Side-chain requirements for a nanobody against a Bradyrhizobium DUF6946 family protein

A binder at this site had to cover hydrophobic side chains on a largely helical surface while accommodating the charged and polar groups among them. The target was a DUF6946 family protein from an unclassified Bradyrhizobium, and the binder was a nanobody. All structures and outcomes came from comparing computed models, and none was measured.

Target sequence: MEGKVNESFGPTIREWYVDPSPGKQQRLAFLCDLVGVQCPPPGDAHYQLFHRTASAVIEAERFKTDDAAMVVHSFSPENKWLDAYAAFLNLFGLAARPGQLVSTELPDGRPLHFGWAEGDPQFLSA

Starting nanobody: QVQLQESGGGLVQPGGSLRLSCAASGRTFGDLGMSWFRQAPGKEREFVATALKYSGKTFYADSVQGRFTVSRDNAKNTVYLQMNSLKPEDTAVYYCAILLFGISGDFFSYWGQGTQVTVSS

Computed backbone of the complex, before any changes:
Amino acid sequence: MEGKVNESFGPTIREWYVDPSPGKQQRLAFLCDLVGVQCPPPGDAHYQLFHRTASAVIEAERFKTDDAAMVVHSFSPENKWLDAYAAFLNLFGLAARPGQLVSTELPDGRPLHFGWAEGDPQFLSA
Amino acid sequence: QVQLQESGGGLVQPGGSLRLSCAASGRTFGDLGMSWFRQAPGKEREFVATALKYSGKTFYADSVQGRFTVSRDNAKNTVYLQMNSLKPEDTAVYYCAILLFGISGDFFSYWGQGTQVTVSS
Repeated sequence: MEGKVNESFGPTIREWYVDPSPGKQQRLAFLCDLVGVQCPPPGDAHYQLFHRTASAVIEAERFKTDDAAMVVHSFSPENKWLDAYAAFLNLFGLAARPGQLVSTELPDGRPLHFGWAEGDPQFLSA
Repeated sequence: QVQLQESGGGLVQPGGSLRLSCAASGRTFGDLGMSWFRQAPGKEREFVATALKYSGKTFYADSVQGRFTVSRDNAKNTVYLQMNSLKPEDTAVYYCAILLFGISGDFFSYWGQGTQVTVSS
């Protein structure tokens, strides 16, 4: 029997941000500030995409790189979560282009790149 | 590791003003913003104000809106709290806090040791 199936991008904001504590409110405001989107974001946006984007920005800060990048590696033949990724990019005024990087500028001026990279189907798990 | 050094507390008369400072030292990446909280005797710690790192946007508790101003000098990693029109109910230990986003994706909060503000005639 399959146990709990984790969604690729975890809960939506609507699912995660239920009766939020002051701490949860602060975390969302901080994440939105970091990545340069309005708070609160749309309820159907996925929380993990904010988290991955924040991680990319912080890694760029830590290692003092010129650019930050968040790349989703998809191994699904149907690109099952592409619509969620595309909706997330719309918050930045970007249209998703699978196989190509699309770019915006963070509030501090650092370039931020998004990518959807398709994996080799032969590596997909059953 | 982050260390927070608070200063500026003291005794002040009602209607007076006081300015608190809090300098963060140590780790400098992943900082999301700095906040002030306060705790009066016998009460729970309550939110006072926040300054976000990137946009500089500020948020205030209703009880201090219009009287307190939070600001941040990112170059010095220092947050300030200008407190005007102080009232006896503002008497509390004021804590500085910083929120960090870790490389593993966790959030970490660090707190200063607090500084006493007493408003009495």

Residues were numbered sequentially along each chain, without an antibody numbering scheme. Each mutant was compared with the template, meaning the best design up to that point.

The first mutant combined F29→N in CDR1 with I103→K in CDR3 and was less likely to bind, by the model. Both original side chains had rested against target R62, and I103 also against target E59. The mutant could not be placed reliably, so its contacts were unknown. Losing nonpolar cover for the arginine, or bringing a lysine near it, may have been unfavorable.

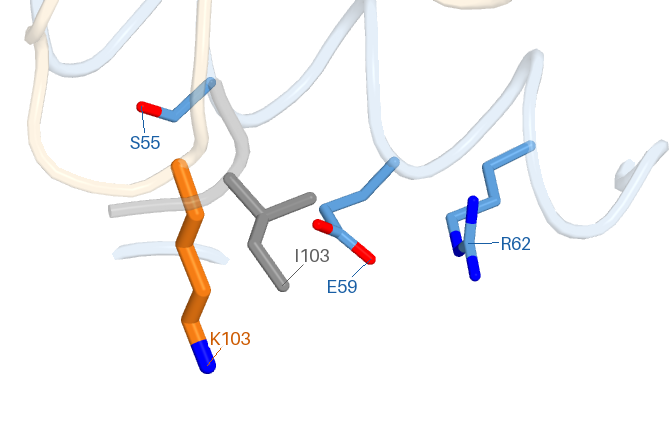
Binder edit I103→K near target S55, E59 and R62, with the old side chain in gray, the new one in orange and target residues in blue. These views use one predicted model apiece and draw its polar contacts as dashes; some don't hold up in repeat predictions, and the text doesn't count them.

Pairing L32→V in CDR1 with S55→D in CDR2 gave a predicted loss. Binder L32 had touched target F30 and L34, while binder S55 had hydrogen-bonded to target D33 through both backbone and side chain. No dependable arrangement emerged. Valine has a shorter reach than leucine, and aspartate would face another carboxylate, so either edit could have contributed.

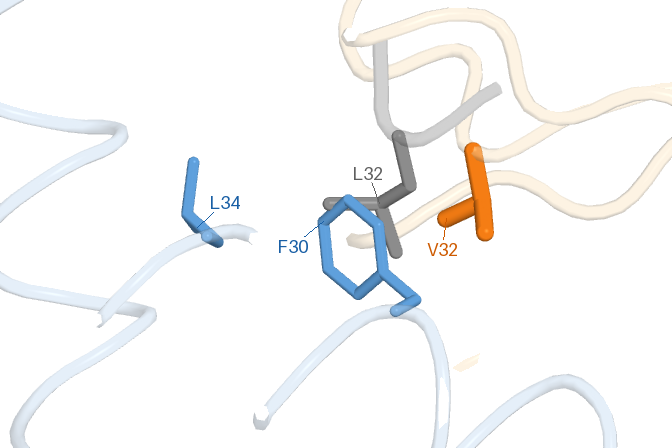
Binder edit L32→V beside target F30 and L34.

With G33→E in CDR1 and L52→Y in CDR2, the modelled interaction got weaker. Binder G33 had only grazed target F30, whereas L52 had lain against target F30 and D33. The new contacts were uncertain, but a glutamate replacing glycine could have forced both bulk and charge against the aromatic ring.

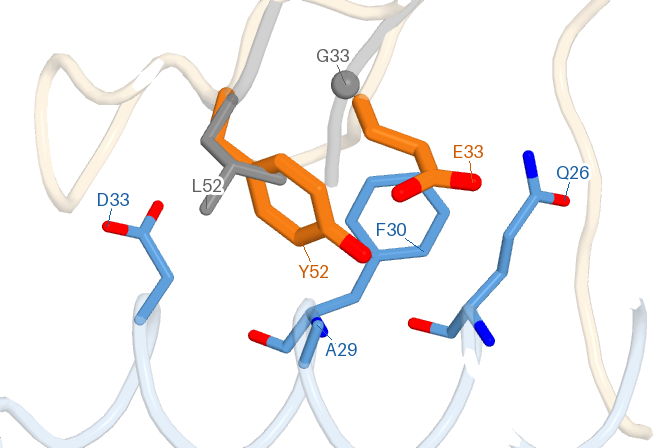
Binder edits L52→Y and G33→E, overlaid on the template's pose, with target Q26, A29, F30 and D33.

The mutant carrying L52→H in CDR2 and L99→K in CDR3 was expected to be a weaker binder. Both leucines had contacted target F30, and the model found no convincing placement once they were replaced. Polar or charged side chains plausibly made poorer partners for that ring.

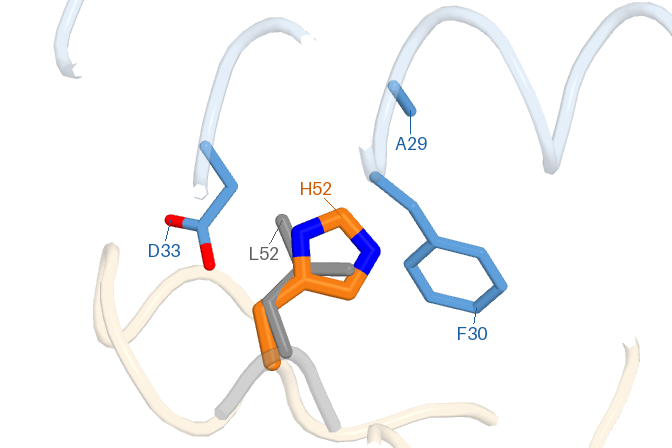
Binder edit L52→H, overlaid on the template's pose, with target A29, F30 and D33.

Combining L52→F in CDR2 with G105→D in CDR3 produced a predicted gain. F52 kept the leucine's contacts with target F30 and D33 and also reached A29. At binder position 105, a backbone hydrogen bond to target H51 gave way to a hydrogen bond to target S55. Elsewhere, binder Y54 gained packing against target V57 and E61, while binder L32 lost target L34 and binder I103 lost target E59. The broader ring and the new polar contact were both plausible causes, and both edits were carried forward.

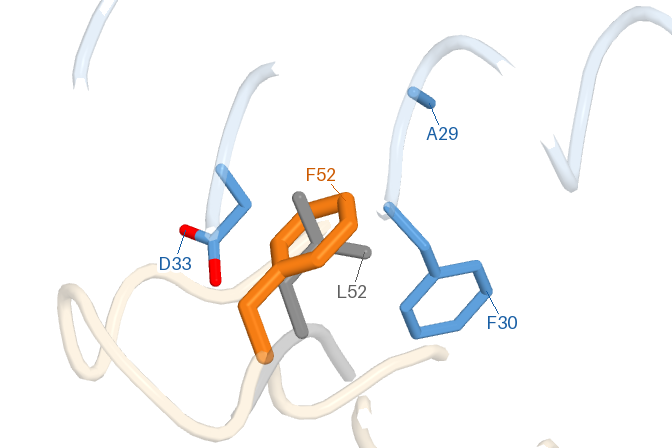
Binder edit L52→F beside target A29, F30 and D33.

On this template, S35→I in CDR1 with F107→W in CDR3 weakened the modelled interaction. I35 packed against target F30, where serine had only brushed Q26 and F30. W107 retained target R27 and L31 and added a hydrogen bond to Y47. Binder L32 and I103 regained their earlier partners, but binder Y54 lost target V57 and binder F101 lost target S55. These mixed changes did not clearly explain the result.

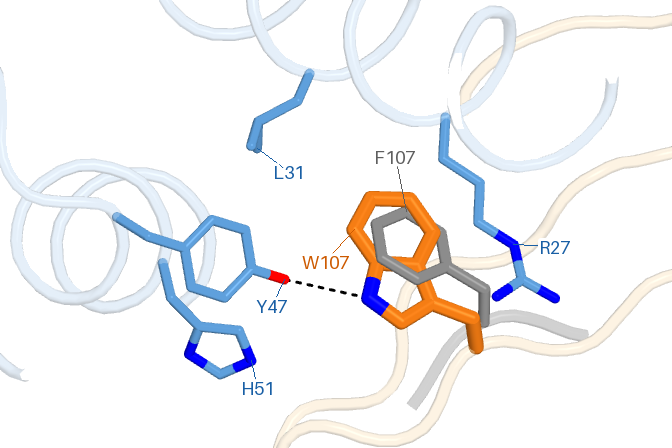
Binder edit F107→W among target R27, L31, Y47 and H51.

The edits F52→R and F107→D made the nanobody far less likely to bind, by the model. F52 had covered target A29, F30 and D33, and F107 had met target R27 and L31. Although the new charges might have paired with D33 and R27, no reliable complex was predicted. Aromatic packing probably mattered more than such charge matching at one or both positions.

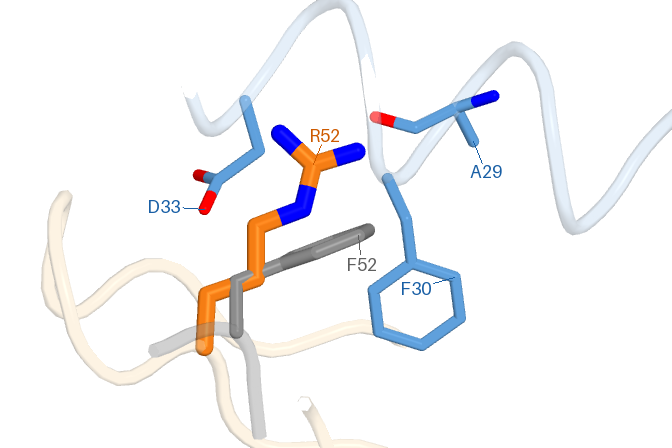
Binder edit F52→R, overlaid on the template's pose, with target A29, F30 and D33.

L32→F together with S55→G brought a large predicted loss. In the template, binder L32 lay against target F30 and binder S55 hydrogen-bonded to target D33, but the mutant's position was unresolved. Phenylalanine may have been too bulky, while glycine removed the hydroxyl and may have loosened CDR2.

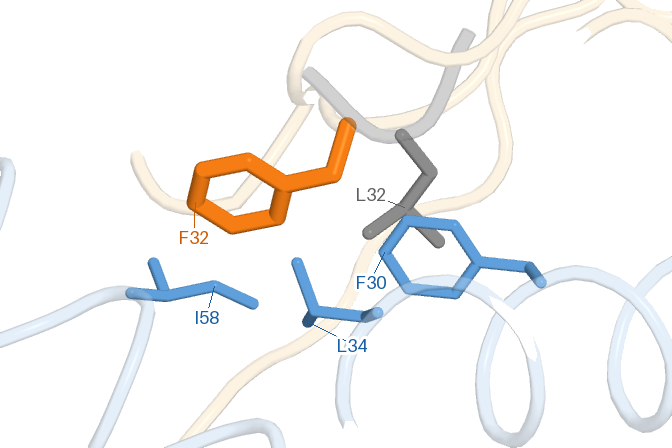
Binder edit L32→F near target F30, L34 and I58.

A mutant with T50→L in CDR2 and L99→V and F101→M in CDR3 was expected to be a stronger binder. L50 and V99 both kept contact with target F30, although the shorter valine no longer reached target R27. M101 met the same target residues as the phenylalanine had: H51, A54, S55 and I58. Binder D105 now packed against target H51 and hydrogen-bonded to it. A more hydrophobic neighbor for F30, or a better-seated CDR3, could account for the gain, but no edit was tested alone. All three entered the template.

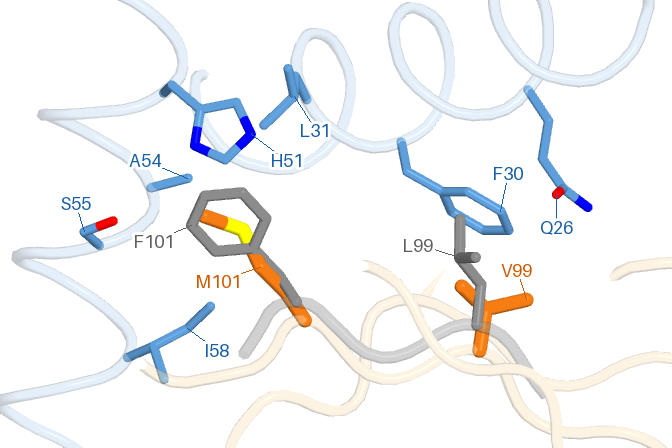
Binder edits F101→M and L99→V with target Q26, F30, L31, H51, A54, S55 and I58.

After Y54→R in CDR2 and D105→G in CDR3, the modelled interaction became much weaker. Y54 had spanned target D33, L34, V57, E61 and D108, hydrogen-bonding to E61 and, through its backbone, to D33. D105 had engaged target H51. The mutant had no trustworthy placement. Arginine probably could not reproduce the ring's broad packing, and glycine offered H51 no side chain.

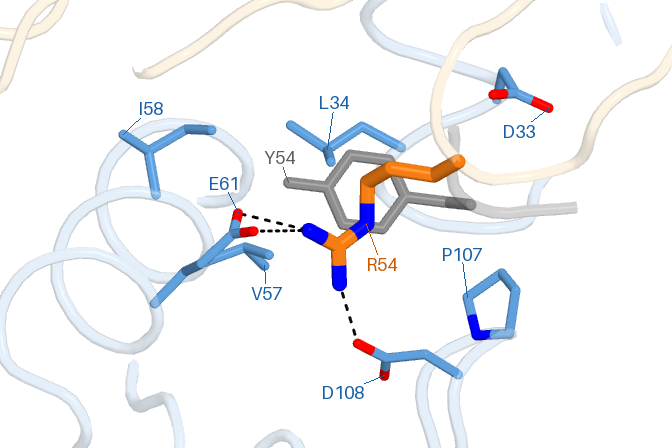
Binder edit Y54→R with target D33, L34, V57, E61 and D108 among the surrounding residues.

The combination of F29→P, Y54→L and S55→H was expected to be a much weaker binder. Binder F29 had leaned on target I58 and R62, and binder Y54 and S55 had jointly held target D33. New contacts could not be assigned. Proline may have distorted CDR1, leucine lacked the tyrosine hydroxyl for target E61, and histidine may have fitted poorly beside D33.

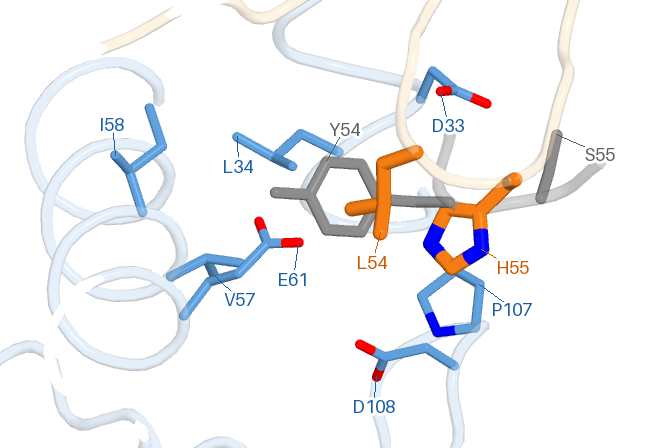
Binder edits Y54→L and S55→H near target D33, L34, V57, E61 and P107.

Changing the same positions by F29→D, Y54→R and S55→T gave a large predicted loss. The model again failed to settle on a complex. Threonine preserved a hydroxyl for target D33, so the likelier cause was the exchange of one or both aromatic rings for charged groups near target E61 and R62.

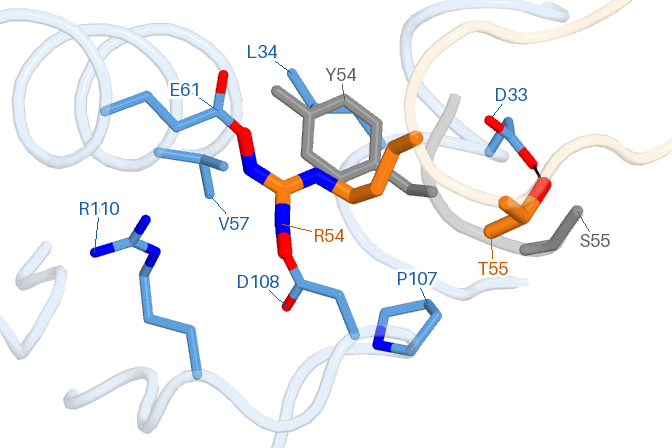
Binder edits Y54→R and S55→T near target D33, E61, P107, D108 and R110.

With L50→Y and F107→L, binding was far less likely, by the model. L50 had contacted target F30, and F107 had stretched across target R27, F30 and L31. The mutant's geometry was uncertain. Tyrosine may have crowded F30, and the smaller leucine may have left part of that helix uncovered.

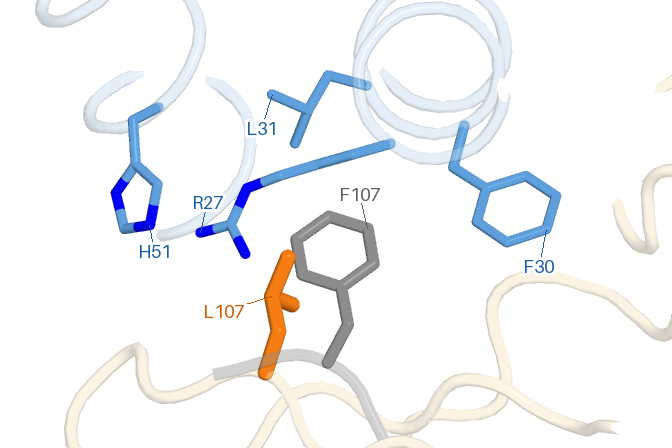
Binder edit F107→L beside target R27, F30, L31 and H51.

S55→R paired with F107→L greatly weakened the modelled interaction. The edits removed the hydroxyl that bonded to target D33 and the ring that covered target R27, F30 and L31, and no credible placement remained. F107→L was common to this loss and the preceding one, which cast suspicion on it without isolating it.

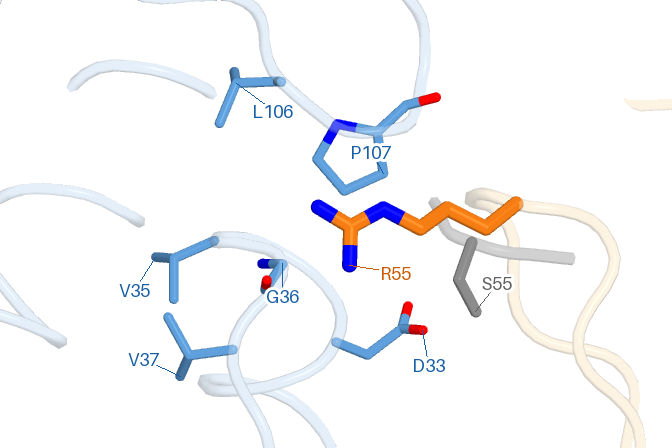
Binder edit S55→R, overlaid on the template's pose, near target D33, G36 and P107.

The mutant with S55→T in CDR2 and S109→Q in CDR3 was more likely to bind, by the model. T55 preserved the backbone and side-chain hydrogen bonds to target D33 and added packing against D33 and P107. Q109 lightly touched target Q26, where serine had made no consistent contact. Threonine's extra methyl group offered a reasonable explanation, although a contribution from glutamine could not be excluded. Both edits were kept.

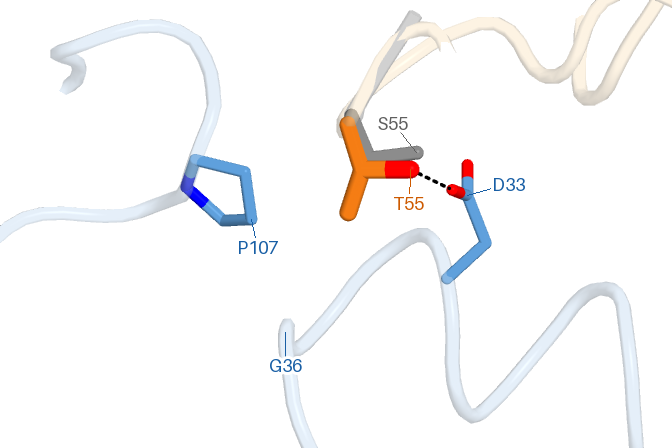
Binder edit S55→T beside target D33, G36 and P107.

Introducing G30→W in CDR1, G56→Y in CDR2 and D105→S in CDR3 led to a large predicted loss. The backbone of binder G30 had hydrogen-bonded to target E61, and G56 had sat just within reach of target D33. D105 had bonded to target H51 and, by a backbone hydrogen bond, to R27. The mutant could not be positioned with confidence. Large rings may have disrupted loops that relied on glycine, and serine may have been too short for H51.

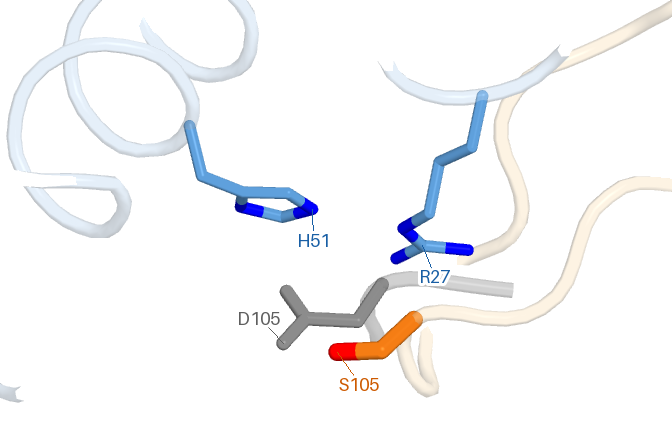
Binder edit D105→S, overlaid on the template's pose, with target R27 and H51.

The best design overall carried T50→L, L52→F, S55→T, L99→V, F101→M, G105→D and S109→Q. It was expected to be a much stronger binder than the starting nanobody, and its interface was predicted with moderate confidence.

Final nanobody: QVQLQESGGGLVQPGGSLRLSCAASGRTFGDLGMSWFRQAPGKEREFVALAFKYTGKTFYADSVQGRFTVSRDNAKNTVYLQMNSLKPEDTAVYYCAIVLMGISDDFFQYWGQGTQVTVSS

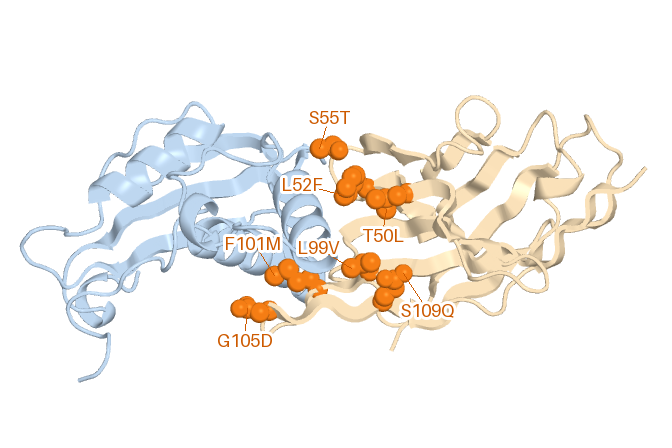
The final complex, with the target in pale blue, the binder in pale orange and side chains that differ from the start as orange spheres.

The predictions favored a hydrophobic cluster around target F30, supplied by binder L32, L50, F52, V99 and F107, with binder M101 against target H51, A54 and I58 and binder F29 against target E61 and R62. They also favored specific polar partners: tyrosine at binder position 54 bridging target D33 and E61, a small hydroxyl side chain at 55 for D33, and aspartate at 105 for H51. Target E61 further accepted a backbone hydrogen bond from binder G30 and formed a salt bridge with binder K53. Because edits always came in groups, the features to avoid remained inferences: charges in the cluster around target F30, loss of the aromatic rings at binder positions 29, 54 and 107, loss of the hydroxyl at 55, and bulky replacements for binder glycines 30, 33 and 56.